Nanobody replacements against a DUF3194 domain-containing protein

The target is a DUF3194 domain-containing protein from Candidatus Bathyarchaeota archaeon: MEKSLPELTPERLEEICLLAEEAARNYVLSRFPAKRVENLNVIVETSVEEQLNITVEVELTLSPLMREADAKKVADEAVKHAFAEVEKYLRELK

Starting nanobody, numbered sequentially along its chain: DVQLQESGGGLVQAGGSLRLSCAASGSTLSSSITGWWRQAPGKEREFVARIFPSGHIRLADSVKGRFTISIDSAENTLALQMNRLKPEDTAVYYCFALAGGDYWGQGTQVTVSS

Backbone model:
Amino acid sequence: MEKSLPELTPERLEEICLLAEEAARNYVLSRFPAKRVENLNVIVETSVEEQLNITVEVELTLSPLMREADAKKVADEAVKHAFAEVEKYLRELK
Amino acid sequence: DVQLQESGGGLVQAGGSLRLSCAASGSTLSSSITGWWRQAPGKEREFVARIFPSGHIRLADSVKGRFTISIDSAENTLALQMNRLKPEDTAVYYCFALAGGDYWGQGTQVTVSS
Repeated sequence: MEKSLPELTPERLEEICLLAEEAARNYVLSRFPAKRVENLNVIVETSVEEQLNITVEVELTLSPLMREADAKKVADEAVKHAFAEVEKYLRELK
Repeated sequence: DVQLQESGGGLVQAGGSLRLSCAASGSTLSSSITGWWRQAPGKEREFVARIFPSGHIRLADSVKGRFTISIDSAENTLALQMNRLKPEDTAVYYCFALAGGDYWGQGTQVTVSS
């Protein structure tokens, strides 16, 4: 069941994007030391029609000594973490 | 370039209080998501607290009611007031700012003895 969203001003939308980006980046850096991360790009898009739509994409490249499957798994986890953090934020706005 | 420097860590008995401070240069903290993360030996870094440009605050469940986060815009510093400290709070505490990129301080050790 979807709760009604708080009023989504441009300022709130910007904060949602910043939160999603922060959550994804920090999740990756909680799993790997920064020196093992060769590239980390987080792309967040929002749109508001009948409801808030958020997409989060994480591009993660680890040092060559790391397995590529580990990068993909952690990137997917980071996306899930970002959505969870955004959901918590929205619930607390009332 | 953004630089962050933590201070205020130390040794304290359980039940005690500490106030951590983070001085920033190269960025205005009040216009960024900023906060605190911590890392205990052998554990992954974990979220403690964040404050948004709007002033909205998020605390980890484990510290709600005990910790308070704030920004002094005039001094461009981020603070973490830690009350009723527990041995579980023992960790290196890192200041963090998302200001066009990830910026971390060097960390300050907090040790809570029982």

Nothing here was measured: all structures and effects on binding are a model's predictions.

1. Q: What does D102L in CDR3 do to the starting design? A: The mutant ranks higher and becomes the working design. Asp102 rested against target Arg25, whereas leucine also reaches Asn26 and Leu29. Binder Trp104 shifts from Asn26 to Leu29, suggesting that a small hydrophobic cluster forms around this target leucine.

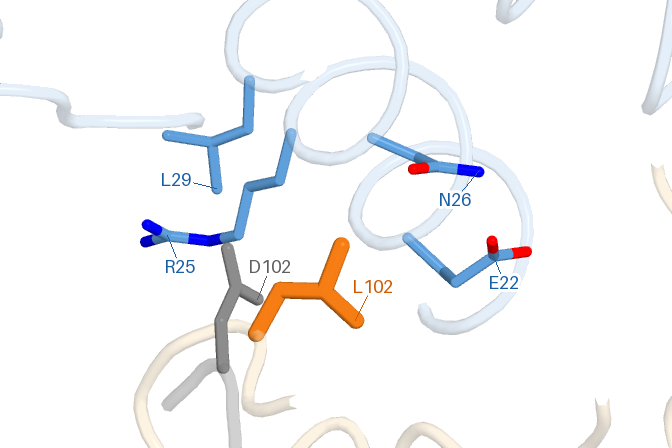
D102L near target Arg25, Asn26 and Leu29, with the old side chain gray, the new one orange and target residues blue. In every panel, a dashed line is a polar contact in that particular model; some don't hold up in repeat predictions, and the text doesn't count them.

2. Q: How does I33V in CDR1 compare with the working design? A: Predicted binding is far weaker, and the replacement is dropped. Ile33 lay against target Leu18 and Leu19, but with valine the model finds no reliable binding arrangement. Being one carbon smaller, valine may not reach this hydrophobic patch.

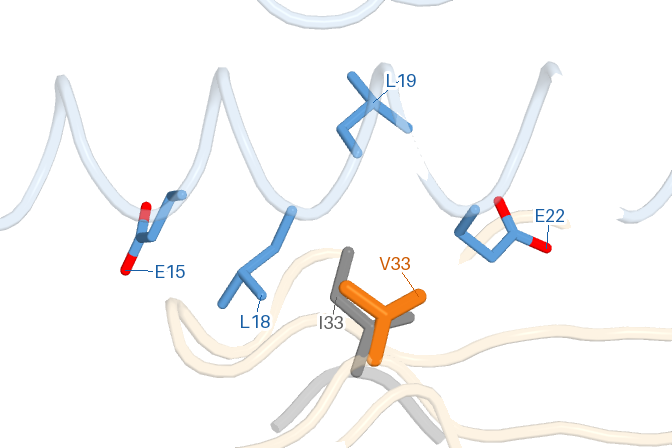
I33V near target Leu18 and Leu19.

3. Q: What follows from I33L+F96W, in CDR1 and CDR3? A: This mutant ranks higher, so both replacements enter the working design. Leu33 keeps target Leu18 and trades Leu19 for Glu22, while Trp96 sits against Glu22 as phenylalanine did. Binder His56 also gains a hydrogen bond to target Glu15. The larger ring and differently branched chain may fit better, but neither can be credited alone.

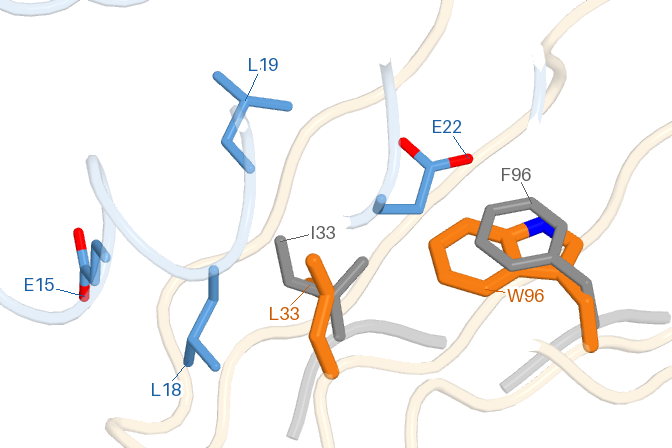
I33L+F96W near target Leu18, Leu19 and Glu22.

4. Q: How does L33I+L98I, in CDR1 and CDR3, fare? A: It ranks much lower and is discarded. Ile33 returns to target Leu18 and Leu19, while Ile98 keeps Glu21 and Glu22 but loses Leu18. Binder Leu102 also leaves target Leu29. Since earlier designs tolerated Ile33, suspicion falls on isoleucine's branch near the backbone at 98, though this pair cannot establish that.

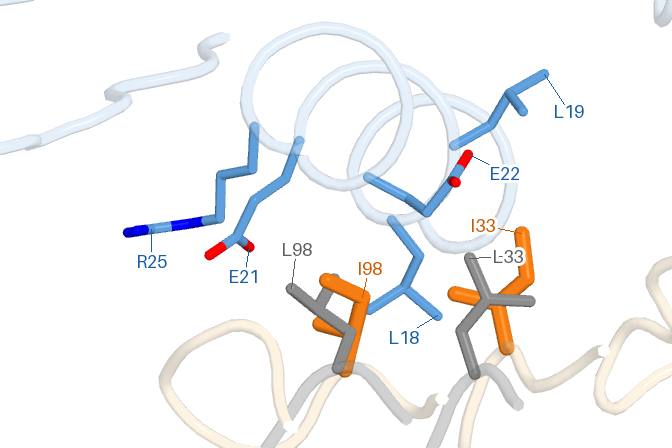
L33I+L98I near target Leu18, Leu19, Glu21 and Glu22.

5. Q: What is the effect of F52I in CDR2? A: Predicted binding becomes much weaker, so Phe52 stays. Its ring spans target Glu15, Leu19 and Tyr89, and the isoleucine mutant cannot be placed with confidence. Hydrophobicity alone seems insufficient where a broad, flat side chain lay.

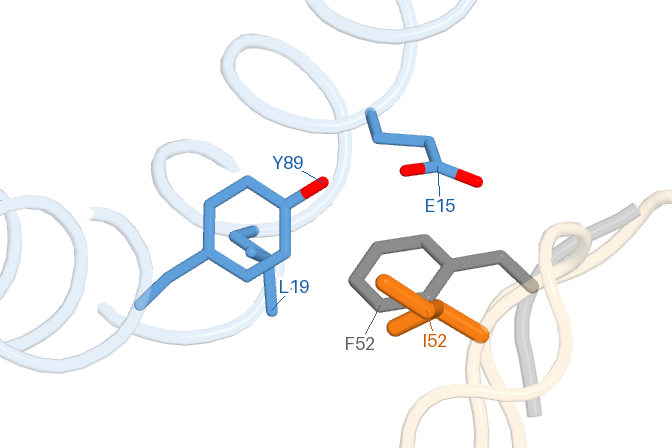
F52I near target Glu15, Leu19 and Tyr89.

6. Q: What happens with L102D in CDR3? A: The mutant ranks far below the working design and is rejected. Leu102 covered target Arg25, Asn26 and Leu29; restoring aspartate leaves no dependable complex. A charge probably suits Leu29 poorly, although that does not explain why the starting design could be docked with the same aspartate.

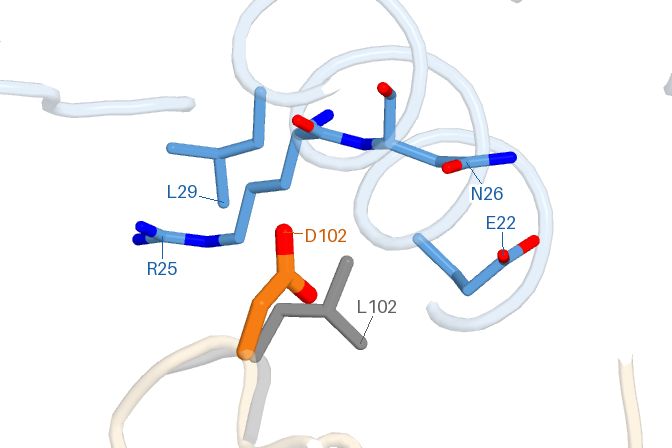
L102D, laid onto the earlier design's pose, near target Arg25, Asn26 and Leu29.

7. Q: Where does R50H in CDR2 leave the design? A: Predicted binding is stronger, and His50 joins the working design. Arg50 leaned on target Leu19, which histidine only grazes. The gains lie elsewhere: binder Trp37 hydrogen-bonds to target Glu22, binder Phe52 reaches Leu18, and binder Arg58 meets Tyr89. Removing a long, charged side chain may let these neighbors settle closer.

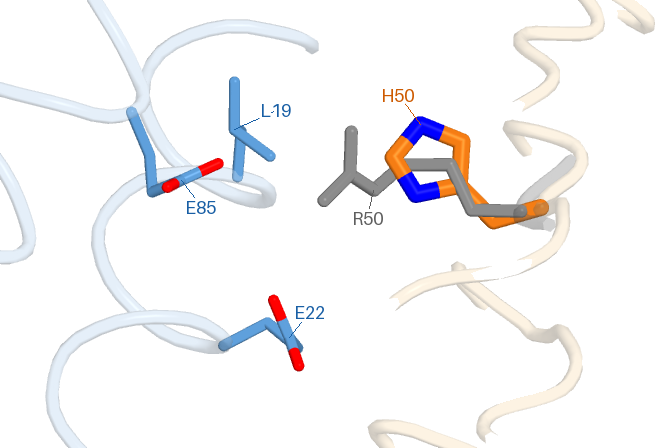
R50H near target Leu19, Glu22 and Glu85.

8. Q: How does P53L in CDR2 rank? A: Far lower, so the working design keeps proline. Pro53 touches target Leu18, and the leucine mutant has no trustworthy placement. Leucine could suit such a neighbor chemically, so the cause may be its bulk or the loss of proline's backbone constraint.

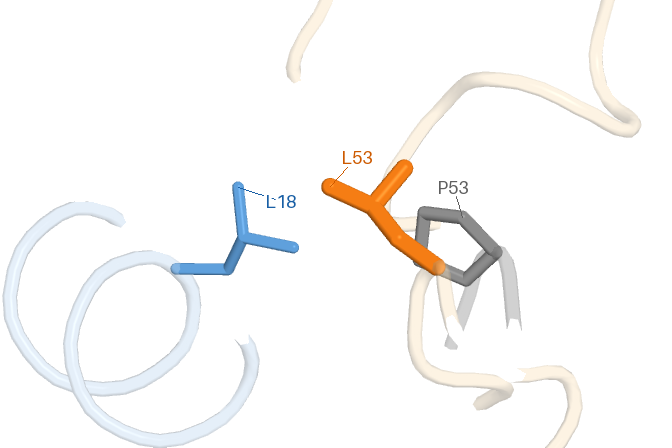
P53L, laid onto the earlier design's pose, near target Leu18.

9. Q: What comes of R58Y+W96I, in CDR2 and CDR3? A: Predicted binding is far weaker, and neither replacement is kept. Tyr58 lies against target Leu19, Tyr89 and Glu92 and hydrogen-bonds to the Tyr89 backbone, but gives up arginine's salt bridge to Glu92. Ile96 hardly reaches target Glu22, where tryptophan packed, and binder Asp61 now lies near the like-charged Glu92. Either replacement could be responsible.

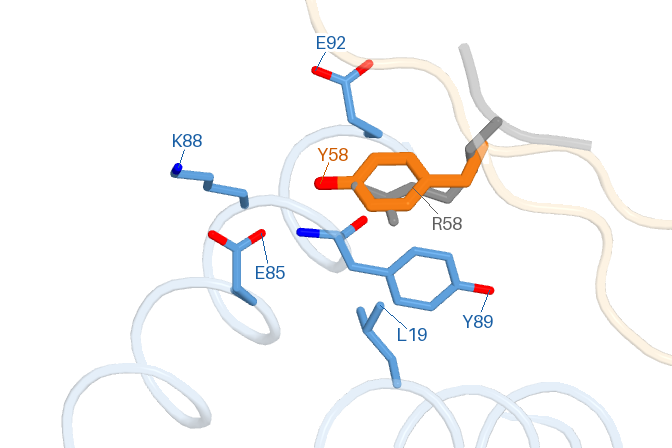
R58Y near target Leu19, Lys88, Tyr89 and Glu92.

10. Q: And R58D in CDR2? A: This mutant ranks much lower and is set aside. Arg58 rested on target Tyr89 and paired with Glu92, while aspartate yields no convincing complex. A short acid probably loses the reach to Tyr89 and turns attraction to Glu92 into repulsion.

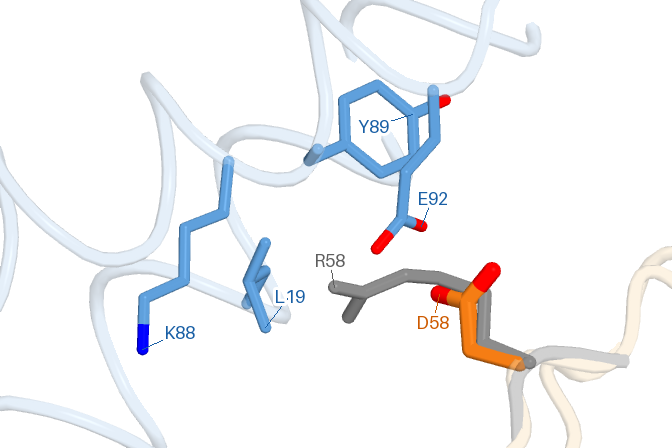
R58D, laid onto the earlier design's pose, near target Lys88, Tyr89 and Glu92.

11. Q: How does F52L in CDR2 compare? A: Predicted binding is much weaker, and the working design is unchanged. Leu52 keeps target Glu15, Leu19 and Tyr89 but loses Leu18. The hydrogen bonds from binder Trp37 to Glu22 and binder His56 to Glu15 also go, though others form. Together with F52I, this suggests that the site needs the ring's breadth.

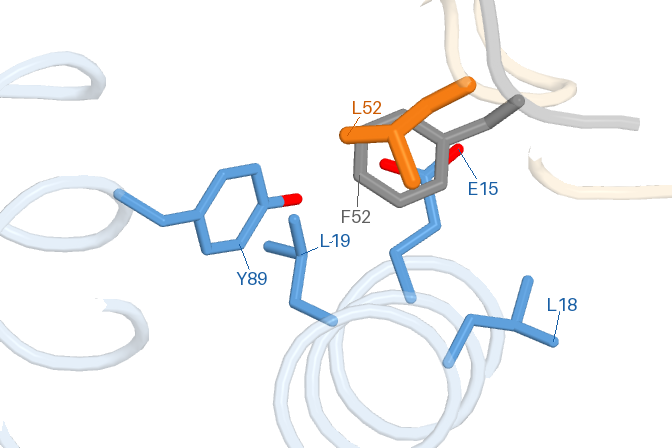
F52L near target Glu15, Leu18, Leu19 and Tyr89.

12. Q: What does L33F in CDR1 do? A: The ranking is about level, and Leu33 is retained. Phenylalanine keeps leucine's contacts with target Leu18 and Glu22 and adds Leu19. The site apparently has room for a ring, but the extra contact brings no clear predicted gain.

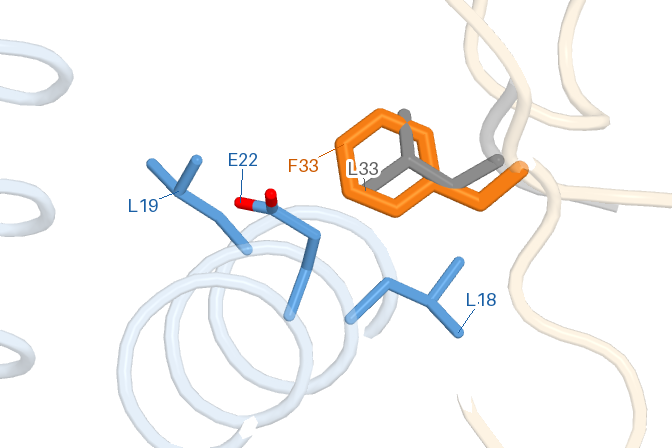
L33F near target Leu18, Leu19 and Glu22.

13. Q: How does W96D in CDR3 fare? A: It ranks lower, so tryptophan stays. Asp96 still touches target Glu22 and adds a hydrogen bond to Asn26, while binder Arg45 loses its own bond to Asn26. Putting a negative charge beside Glu22 and removing the large ring probably outweigh the new contacts.

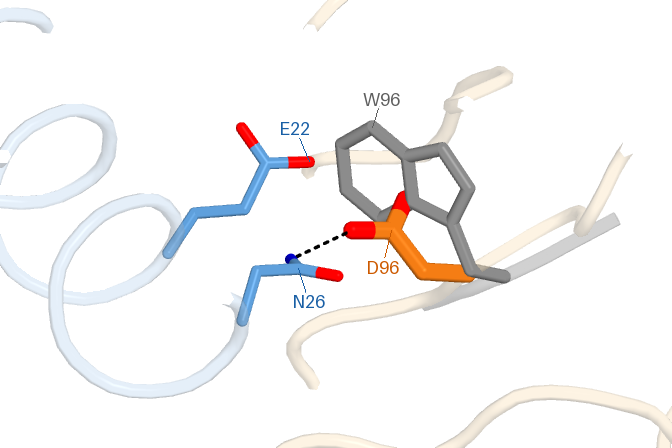
W96D near target Glu22 and Asn26.

14. Q: What about W96M in CDR3? A: Predicted binding is weaker, and the replacement is not kept. Methionine packs against target Glu22 as tryptophan did, but binder Trp37 loses its hydrogen bond to Glu22, binder Phe52 leaves Leu18, and binder Trp104 leaves Leu29. With no charge clash to blame, the result suggests that tryptophan's rigid bulk supports the surrounding interface.

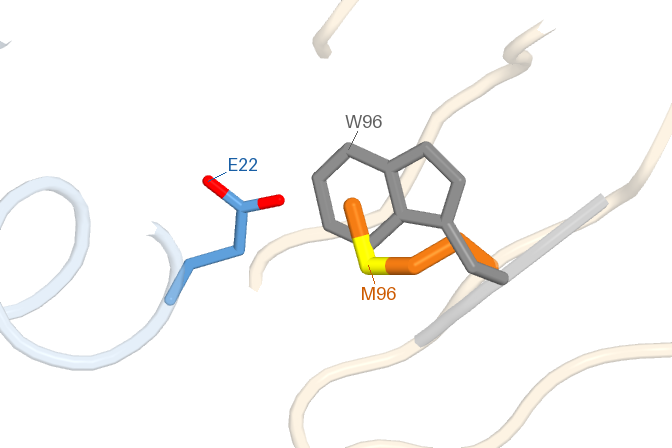
W96M near target Glu22.

15. Q: What results from P53Q in CDR2? A: The mutant falls far down the ranking and is dropped. Proline sat against target Leu18, but glutamine gives no reliable docking. Polar and hydrophobic replacements both fare badly here, pointing to proline's compactness or its hold on the loop's shape.

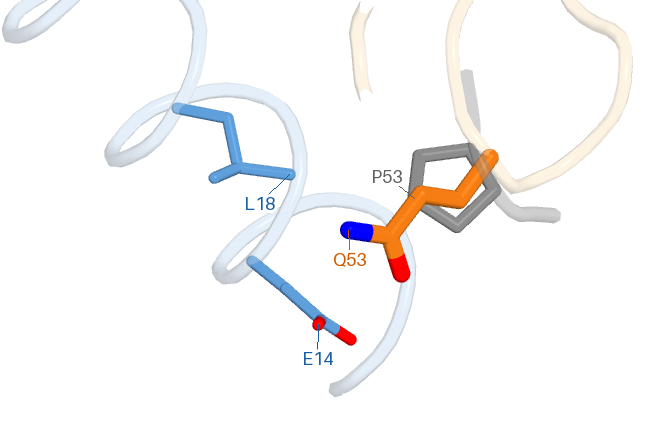
P53Q near target Glu14 and Leu18.

16. Q: How does L98H in CDR3 compare? A: Predicted binding is far weaker, so Leu98 remains. Leucine fits against target Leu18, Glu21 and Glu22, whereas the histidine mutant cannot be positioned with confidence. Despite the nearby acids, this site seems to favor leucine's shape and nonpolar surface over a polar ring.

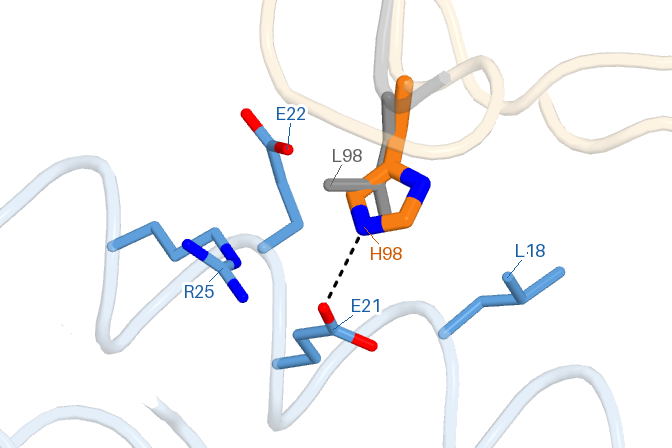
L98H near target Leu18, Glu21, Glu22 and Arg25.

The best design carries I33L+R50H+F96W+D102L. It ranks far higher than the start, and its interface is predicted with confidence.

Final sequence: DVQLQESGGGLVQAGGSLRLSCAASGSTLSSSLTGWWRQAPGKEREFVAHIFPSGHIRLADSVKGRFTISIDSAENTLALQMNRLKPEDTAVYYCWALAGGLYWGQGTQVTVSS

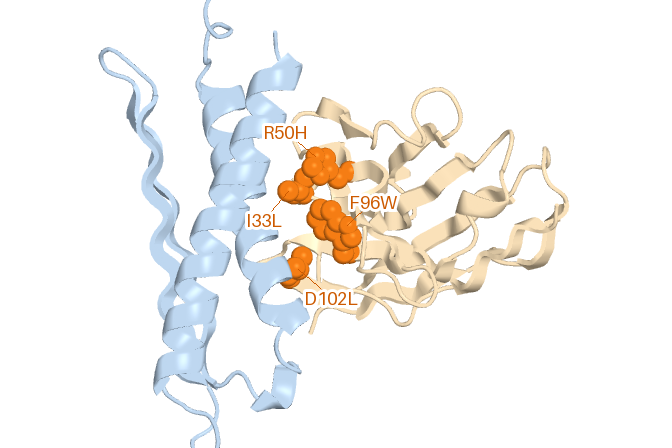
The final complex, with the target pale blue, the binder pale orange and side chains that differ from the start shown as orange spheres.

The predictions favor a binder that covers the target's helical Leu18, Leu19 and Leu29 with well-fitted hydrophobic side chains. In the binder, that means the Phe52 ring across Leu18, Leu19 and Tyr89, compact Pro53 and Leu98 against Leu18, leucine or phenylalanine at 33, and Leu102 beside Leu29. Tryptophan is favored at 96, against target Glu22, and histidine over arginine at 50.

Polar contacts complete the modelled interface. Binder Arg58 pairs with target Glu92, while binder Ser54 and His56 hydrogen-bond to Glu15, binder Trp37 to Glu22 and binder Arg45 to Asn26. Of these binder positions, only 58 was varied.

The predictions disfavor aspartate at binder positions 58, 96 and 102, valine at 33, aliphatic side chains at 52, leucine or glutamine at 53, methionine at 96 and histidine at 98.